An arginine on a loop between a strand and a helix is the most distinctive residue of this site, surrounded by acidic and aromatic side chains from the starting antibody. The target is a PD-(D/E)XK nuclease domain-containing protein from Methanomethylophilus alvi, possibly one domain of it, and the binder is an antibody Fv. The structures, and the effects drawn from them, all come from computation rather than measurement.

Target sequence: MYADGERGKGYYDILLKSNSPCDPHIIMEFKKTRSNASDDTLRKTSENALEQIRDRKYFHGLRGDVLMHGIAVRGKDVLVSSDTVSL

Starting design: VH: QVQLQQSGAEVKKPGESLKISCKGSGYSFTVFWIGWVRQMPGKGLEWMGIIYPDDSDTRYSPSFQGQVTISADKSISTAYMQWSSLKASDTAMYYCARSDQDFDDDDIPQGFEGFDIWGQGTMVTVSS VL: DIQMTQSPSTLSASVGDRVTITCRASQSVKIGVAWYQQKPGKAPKLLIYQASNLQSGVPSRFSGSESGTEFTLTISSLQPDDFATYYCQQYLSNPFTFGQGTKLEIK

Numbering is sequential along each chain and follows no antibody scheme. Binder residues are marked HC (heavy chain) or LC (light chain), and unmarked residues belong to the target.

The arginine, R34, forms salt bridges with HC D55 and HC D57 of CDR-H2. CDR-H3 runs along the stretch from K31 to S35, while CDR-H1 rests on the helix carrying K44 and N48. The light chain reaches Y11 and R56. Each variant is built on the best design so far, the incumbent, and compared with it.

The first variant combines HC Y52E with HC D57Y and is predicted to be harmful. HC Y52 only grazes R34, whereas HC D57 lies against it in a salt bridge that tyrosine cannot form. The new glutamate may be poorly placed to compensate, but the variant has no reliable pose in which to check this.

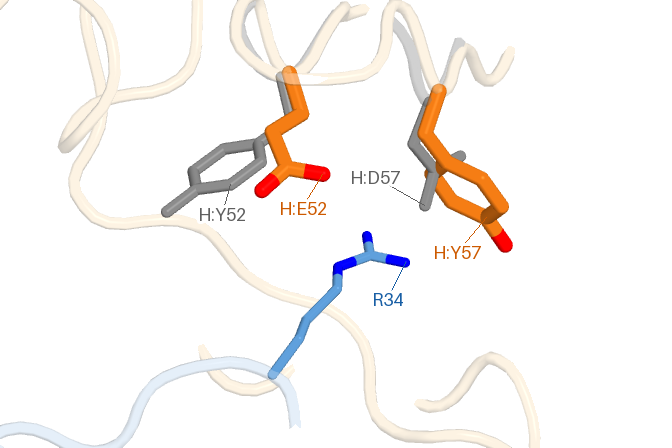
HC D57Y and HC Y52E near R34, overlaid on the incumbent's pose, with old side chains in gray, new ones in orange and target residues in blue. Throughout, dashed lines are the polar contacts of just the one model drawn; only those that persist from model to model count as bonds in the text.

With HC D54P and LC Y49N, computed binding goes down sharply. In the incumbent, HC D54 touches and hydrogen-bonds to T41, and framework residue LC Y49 does the same with R56. Proline has no polar side chain and asparagine is much shorter than tyrosine, so both contacts may suffer, although the new pose is uncertain.

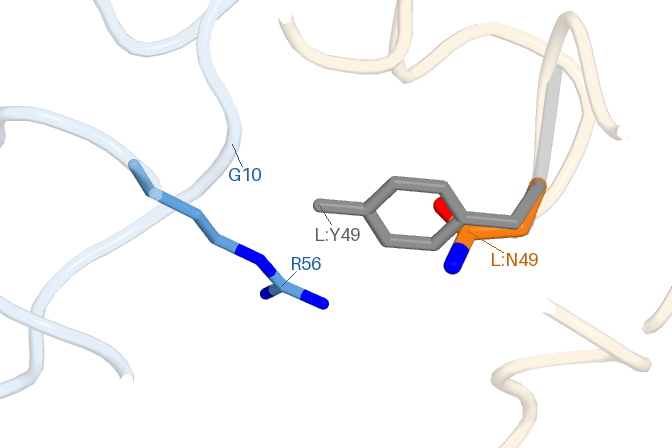
LC Y49N with G10 and R56, overlaid on the incumbent's pose.

HC D107Y together with LC N53L is predicted to be deleterious. HC D107 sits against R34 and S35, hydrogen-bonding to both the backbone and side chain of S35, and LC N53 rests on Y11. No dependable placement emerges, but a bulky ring is unlikely to reproduce the aspartate's close polar fit.

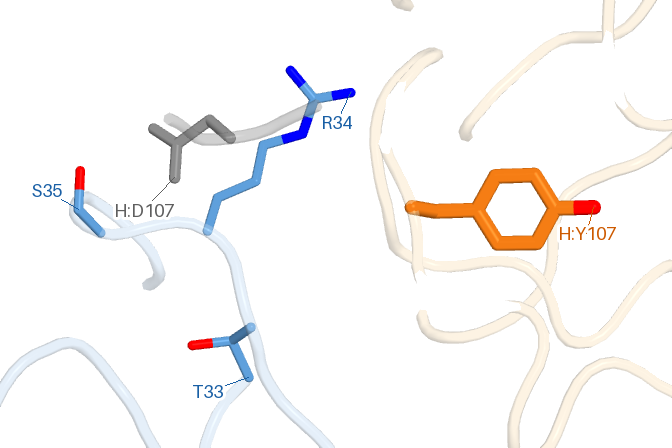
HC D107Y with T33, R34 and S35, overlaid on the incumbent's pose.

Pairing HC Y52R with LC Y49W is predicted to be very harmful, and leaves the pose unresolved. The first replacement brings positive charge near R34, and the second exchanges the tyrosine bonded to R56 for a larger ring. Repulsion and crowding are both plausible causes.

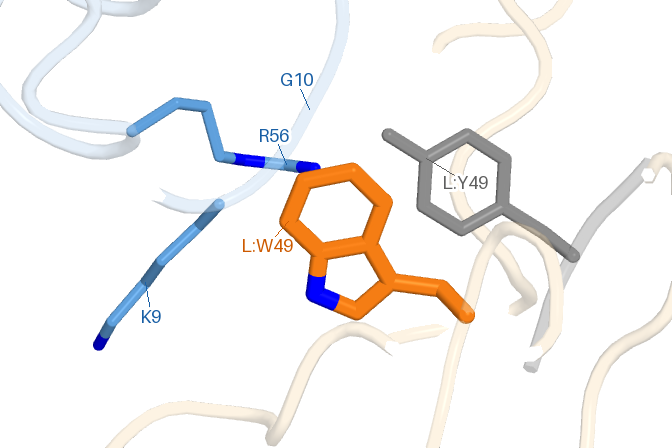
LC Y49W with K9, G10 and R56.

Computed binding goes down for HC F103D with LC N53L. The HC F103 ring lies on T33 and R34, a surface that aspartate would cover poorly even though its charge suits the region. The variant cannot be placed with confidence, and the loss could equally come from the leucine introduced near Y11.

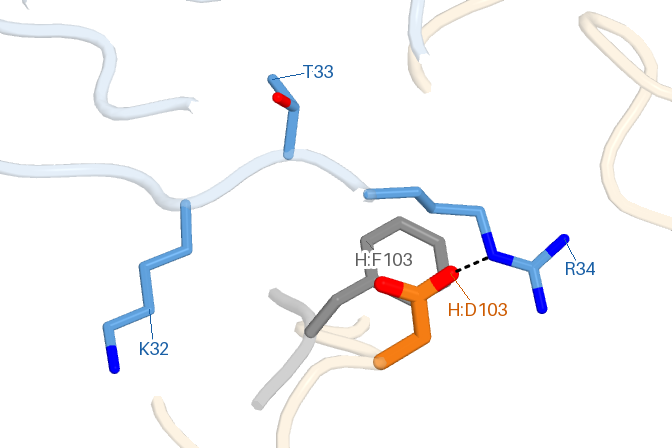
HC F103D with K32, T33 and R34.

The combination of HC D102H and HC F103N is predicted to be deleterious. HC D102 makes only glancing contact with F30, K31 and K32, but its charge complements those lysines. Losing that charge along with the neighboring ring may loosen CDR-H3, though no trustworthy pose shows it.

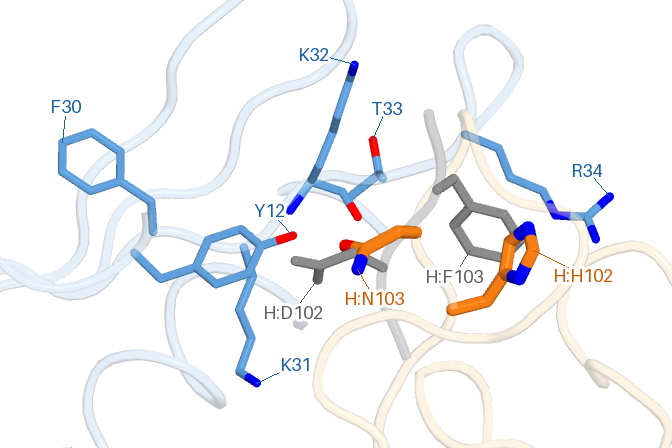
HC F103N and HC D102H with Y12 and the stretch from F30 to R34.

For HC F103L with LC Y49F, computed binding goes down steeply. Both replacements are conservative: one keeps a hydrophobic group for T33 and R34, and the other removes only the hydroxyl that can bond to R56. With the pose undetermined, the size of the effect is unexplained.

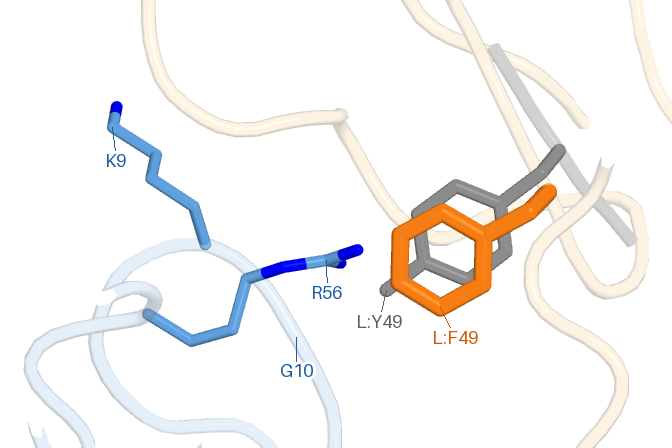
LC Y49F with K9, G10 and R56.

HC Q101F with HC E113R is predicted to be beneficial, and this variant becomes the incumbent. HC Q101 has no stable target contact, whereas HC F101 makes a backbone hydrogen bond to K31. HC 113 gives up its salt bridge with R56 and instead touches and hydrogen-bonds to Y11. The pose shifts, bringing HC V31 onto N48 and giving HC D107 a backbone hydrogen bond to R34, while LC Y49 loses its bond to R56. A better seating of CDR-H3 may be the cause, but neither replacement can be credited alone.

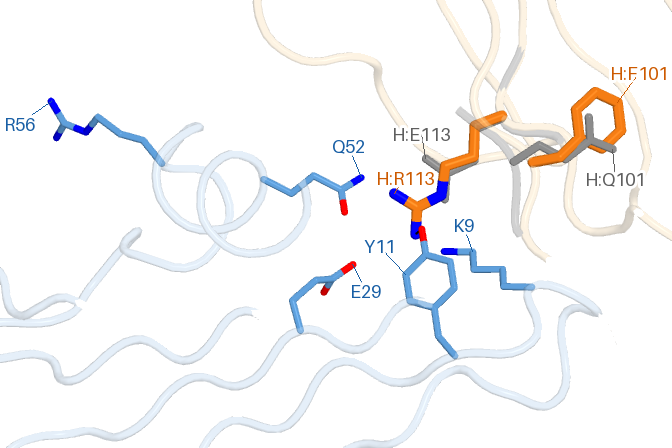
HC E113R and HC Q101F with K9, Y11, E29, Q52 and R56.

A variant carrying HC S28K and LC I31E is predicted to be strongly deleterious. HC S28 rests on K44, so a lysine there may be repelled. LC I31 has no persistent target contact, and without a credible new pose the glutamate's role is unknown.

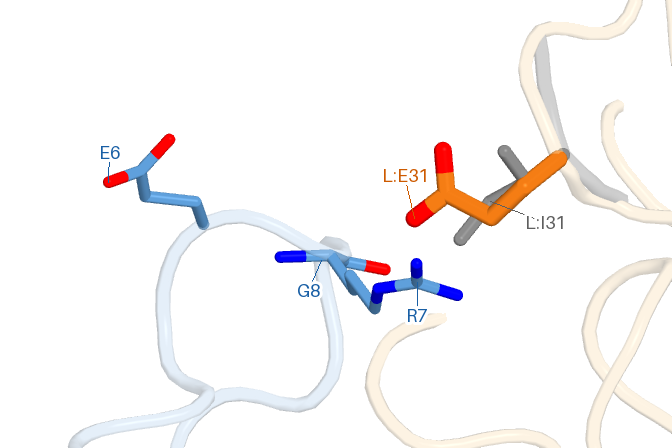
LC I31E with E6, R7 and G8, overlaid on the incumbent's pose.

HC S28Y with HC P109W is predicted to be neutral, so the incumbent stays. The tyrosine keeps the contact with K44 and adds a hydrogen bond to E47, while the tryptophan loses the proline's faint contact with R34. HC Y52 settles onto R34, but HC D107 loses its hold on that arginine and on the S35 backbone. Gains and losses may cancel.

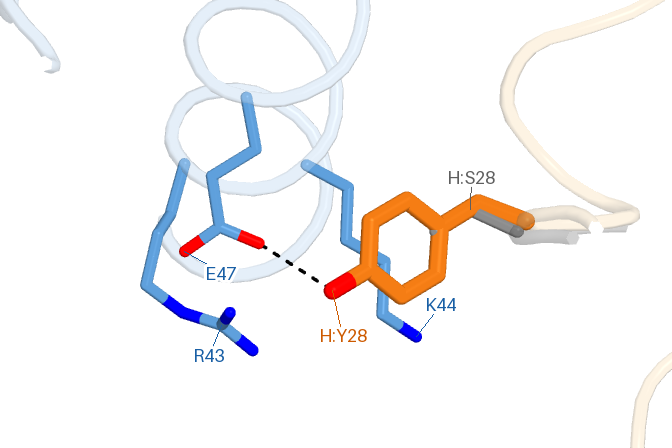
HC S28Y with R43, K44 and E47.

Computed binding goes down when HC Q110L accompanies LC I31Y. HC Q110 just brushes G8, and the leucine finds no steady partner. The tyrosine creates a hydrogen bond to the backbone of A3, but HC D107 loses its backbone bond to R34. The new peripheral contact apparently does not make up for what is disturbed.

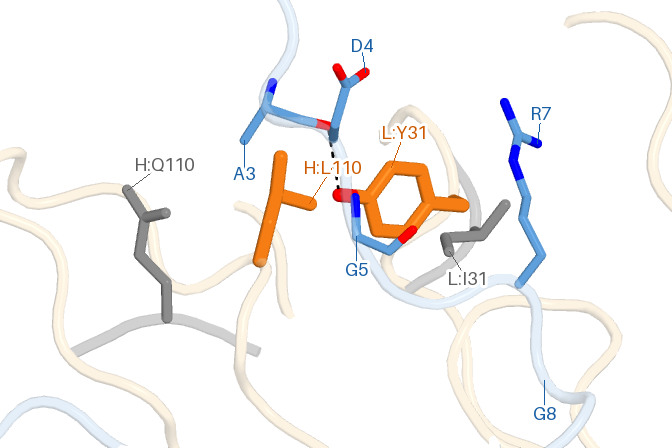
LC I31Y and HC Q110L with A3, D4, G5, R7 and G8.

The single replacement HC V31I is predicted to be helpful and is carried forward. Valine and isoleucine both lie on K44 and N48, and the pose shifts. Since the partners are unchanged, the extra carbon probably gives a closer fit against the helix.

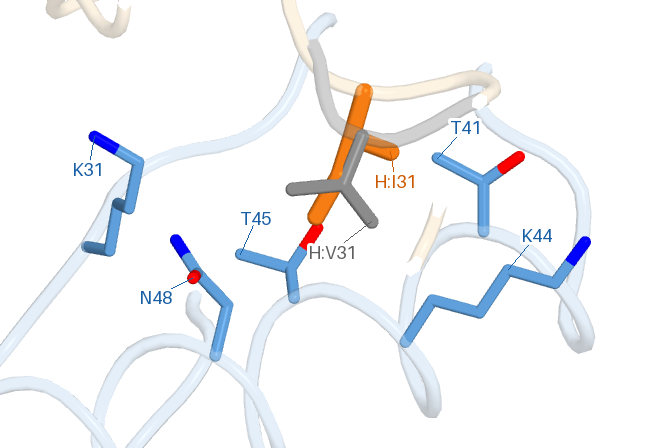
HC V31I with K31, T41, K44, T45 and N48.

The reversion HC I31V, combined with HC F103L, is predicted to be very harmful. Valine still touches K44 and N48 and adds T45, while leucine keeps the ring's contacts with K32, T33 and R34. In the shifted pose, HC Y52 and HC D57 lie against R34, and HC D107 loses its backbone bond to it. These contacts explain little, but a loss larger than the earlier gain from isoleucine suggests that leucine also substitutes poorly for the ring.

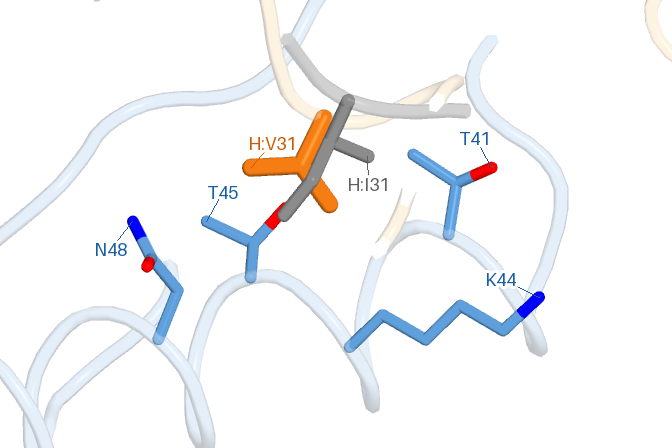
HC I31V with T41, K44, T45 and N48.

With HC S28F and LC F96N, computed binding goes up, giving a new incumbent. Where serine touches only K44, phenylalanine spreads across K44, E47 and N48. LC 96 loses its contact with M1, and the pose moves so that HC R113 is no longer close to the like charge of K31. Broader coverage of the helix is a plausible reason, though the light-chain replacement may contribute.

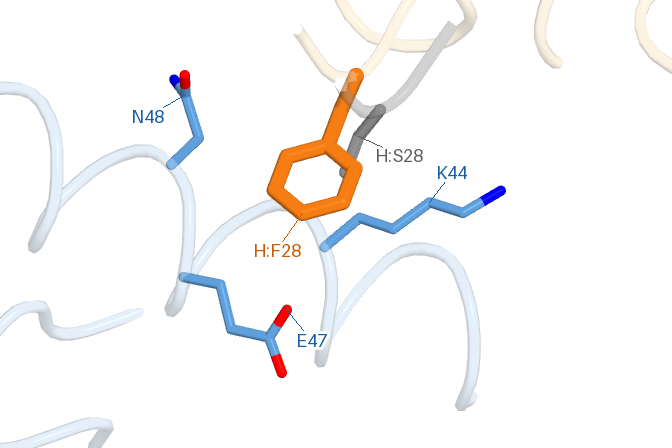
HC S28F with K44, E47 and N48.

On its own, HC D54N is predicted to be deleterious. Asparagine preserves the hydrogen bond to T41 but no longer lies snugly against it, and in the altered pose HC F28 leaves N48. The side chains are similar in size, so the negative charge probably matters on this basic surface.

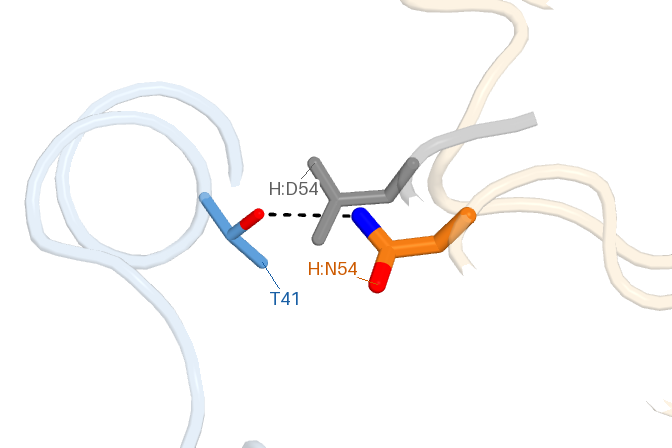
HC D54N with T41.

HC I31F with HC F101L is predicted to be severely harmful, and yields no convincing pose. HC I31 fits against K44 and N48, where a ring may be too large. Leucine could in principle keep the backbone bond of HC F101 to K31, but might alter the loop shape that supports it.

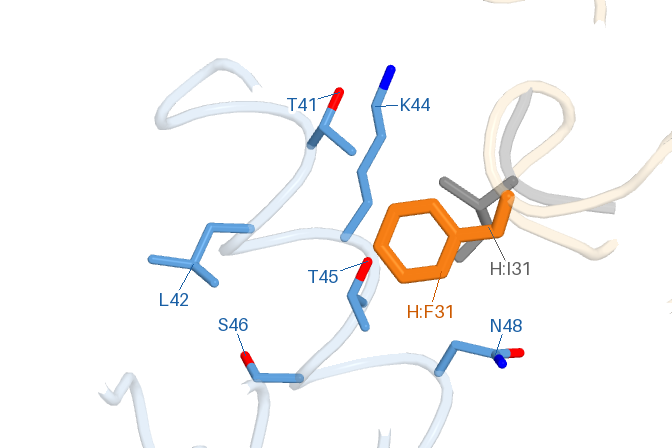
HC I31F with T41, L42, K44, T45, S46 and N48, overlaid on the incumbent's pose.

Computed binding goes down by a large margin for HC D54F with HC D102S. In the incumbent, these aspartates hydrogen-bond to T41 and to the backbone of K32, respectively. The variant's placement is unreliable, but the loss of negative charge fits the result for HC D54N, and the ring also cannot keep the bond to T41.

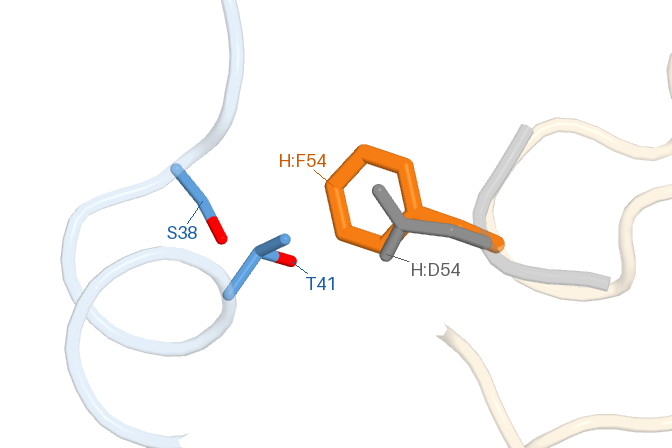
HC D54F with S38 and T41, overlaid on the incumbent's pose.

HC D100Y alongside LC N53F is predicted to be harmful. HC D100 forms salt bridges with K31 and R56 and a hydrogen bond to Q52, whereas tyrosine merely rests on K31. LC 53 trades its hydrogen bond and contact with Y11 for contact with K9. HC F103 gains a backbone bond with K32 and HC D57 closes on R34, but HC F101 and HC D107 lose their backbone bonds, HC F28 leaves N48, and HC R113 approaches K31 again. The lost polar network probably outweighs the gains.

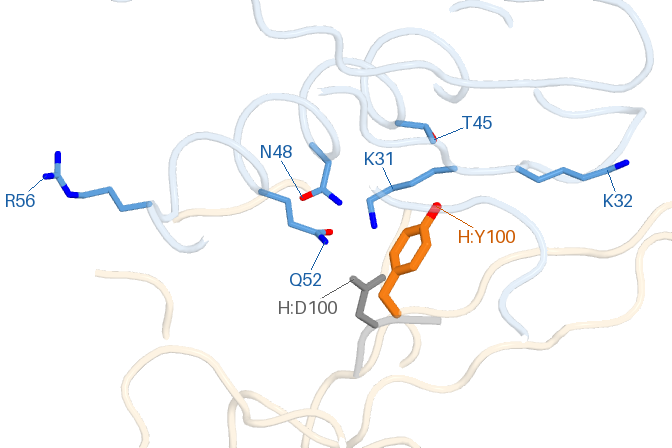
HC D100Y with K31, K32, T45, N48, Q52 and R56.

The best design overall carries HC S28F, HC V31I, HC Q101F, HC E113R and LC F96N. Its predicted binding is far better than that of the start, and its modelled interface is moderately confident.

Final design: VH: QVQLQQSGAEVKKPGESLKISCKGSGYFFTIFWIGWVRQMPGKGLEWMGIIYPDDSDTRYSPSFQGQVTISADKSISTAYMQWSSLKASDTAMYYCARSDFDFDDDDIPQGFRGFDIWGQGTMVTVSS VL: DIQMTQSPSTLSASVGDRVTITCRASQSVKIGVAWYQQKPGKAPKLLIYQASNLQSGVPSRFSGSESGTEFTLTISSLQPDDFATYYCQQYLSNPNTFGQGTKLEIK

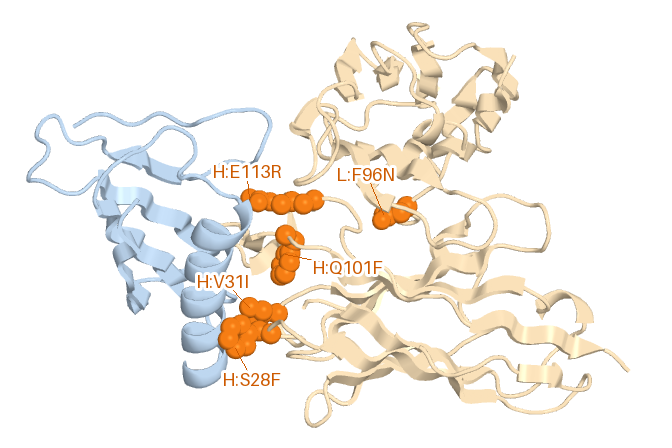
The final complex, with the target in pale blue, the binder in pale orange and side chains that differ from the start as orange spheres.

Against this target, the predictions favor an acidic heavy-chain surface facing the basic strand and loop. HC D55 and HC D57 pair with R34, HC D105 with K32, and HC D100 with K31 and R56. HC D54, HC D102 and HC D107 add hydrogen bonds to T41, K32 and S35, respectively. Only at HC 54 is the preference for aspartate isolated. Within CDR-H3, the favored design has phenylalanine at HC 103, covering K32 to R34, and at HC 101, whose bond to K31 uses the backbone.

On the helix, the predictions favor hydrophobic side chains of suitable size: isoleucine over valine at HC 31, and rings at HC 28 and HC 32, together covering K44, E47 and N48. The light chain contributes mainly LC N53, bonded to Y11. HC R113 ends near the like charge of R56, so its individual value is uncertain.

The predictions argue against removing the interface aspartates, replacing the HC F103 ring, placing a ring at HC 31, or adding positive charge beside R34 or K44. Every variant that alters LC Y49 also fares badly, although that residue is not among the final contacts. Most of these cautions rest on paired replacements, so the blame cannot be assigned to single residues.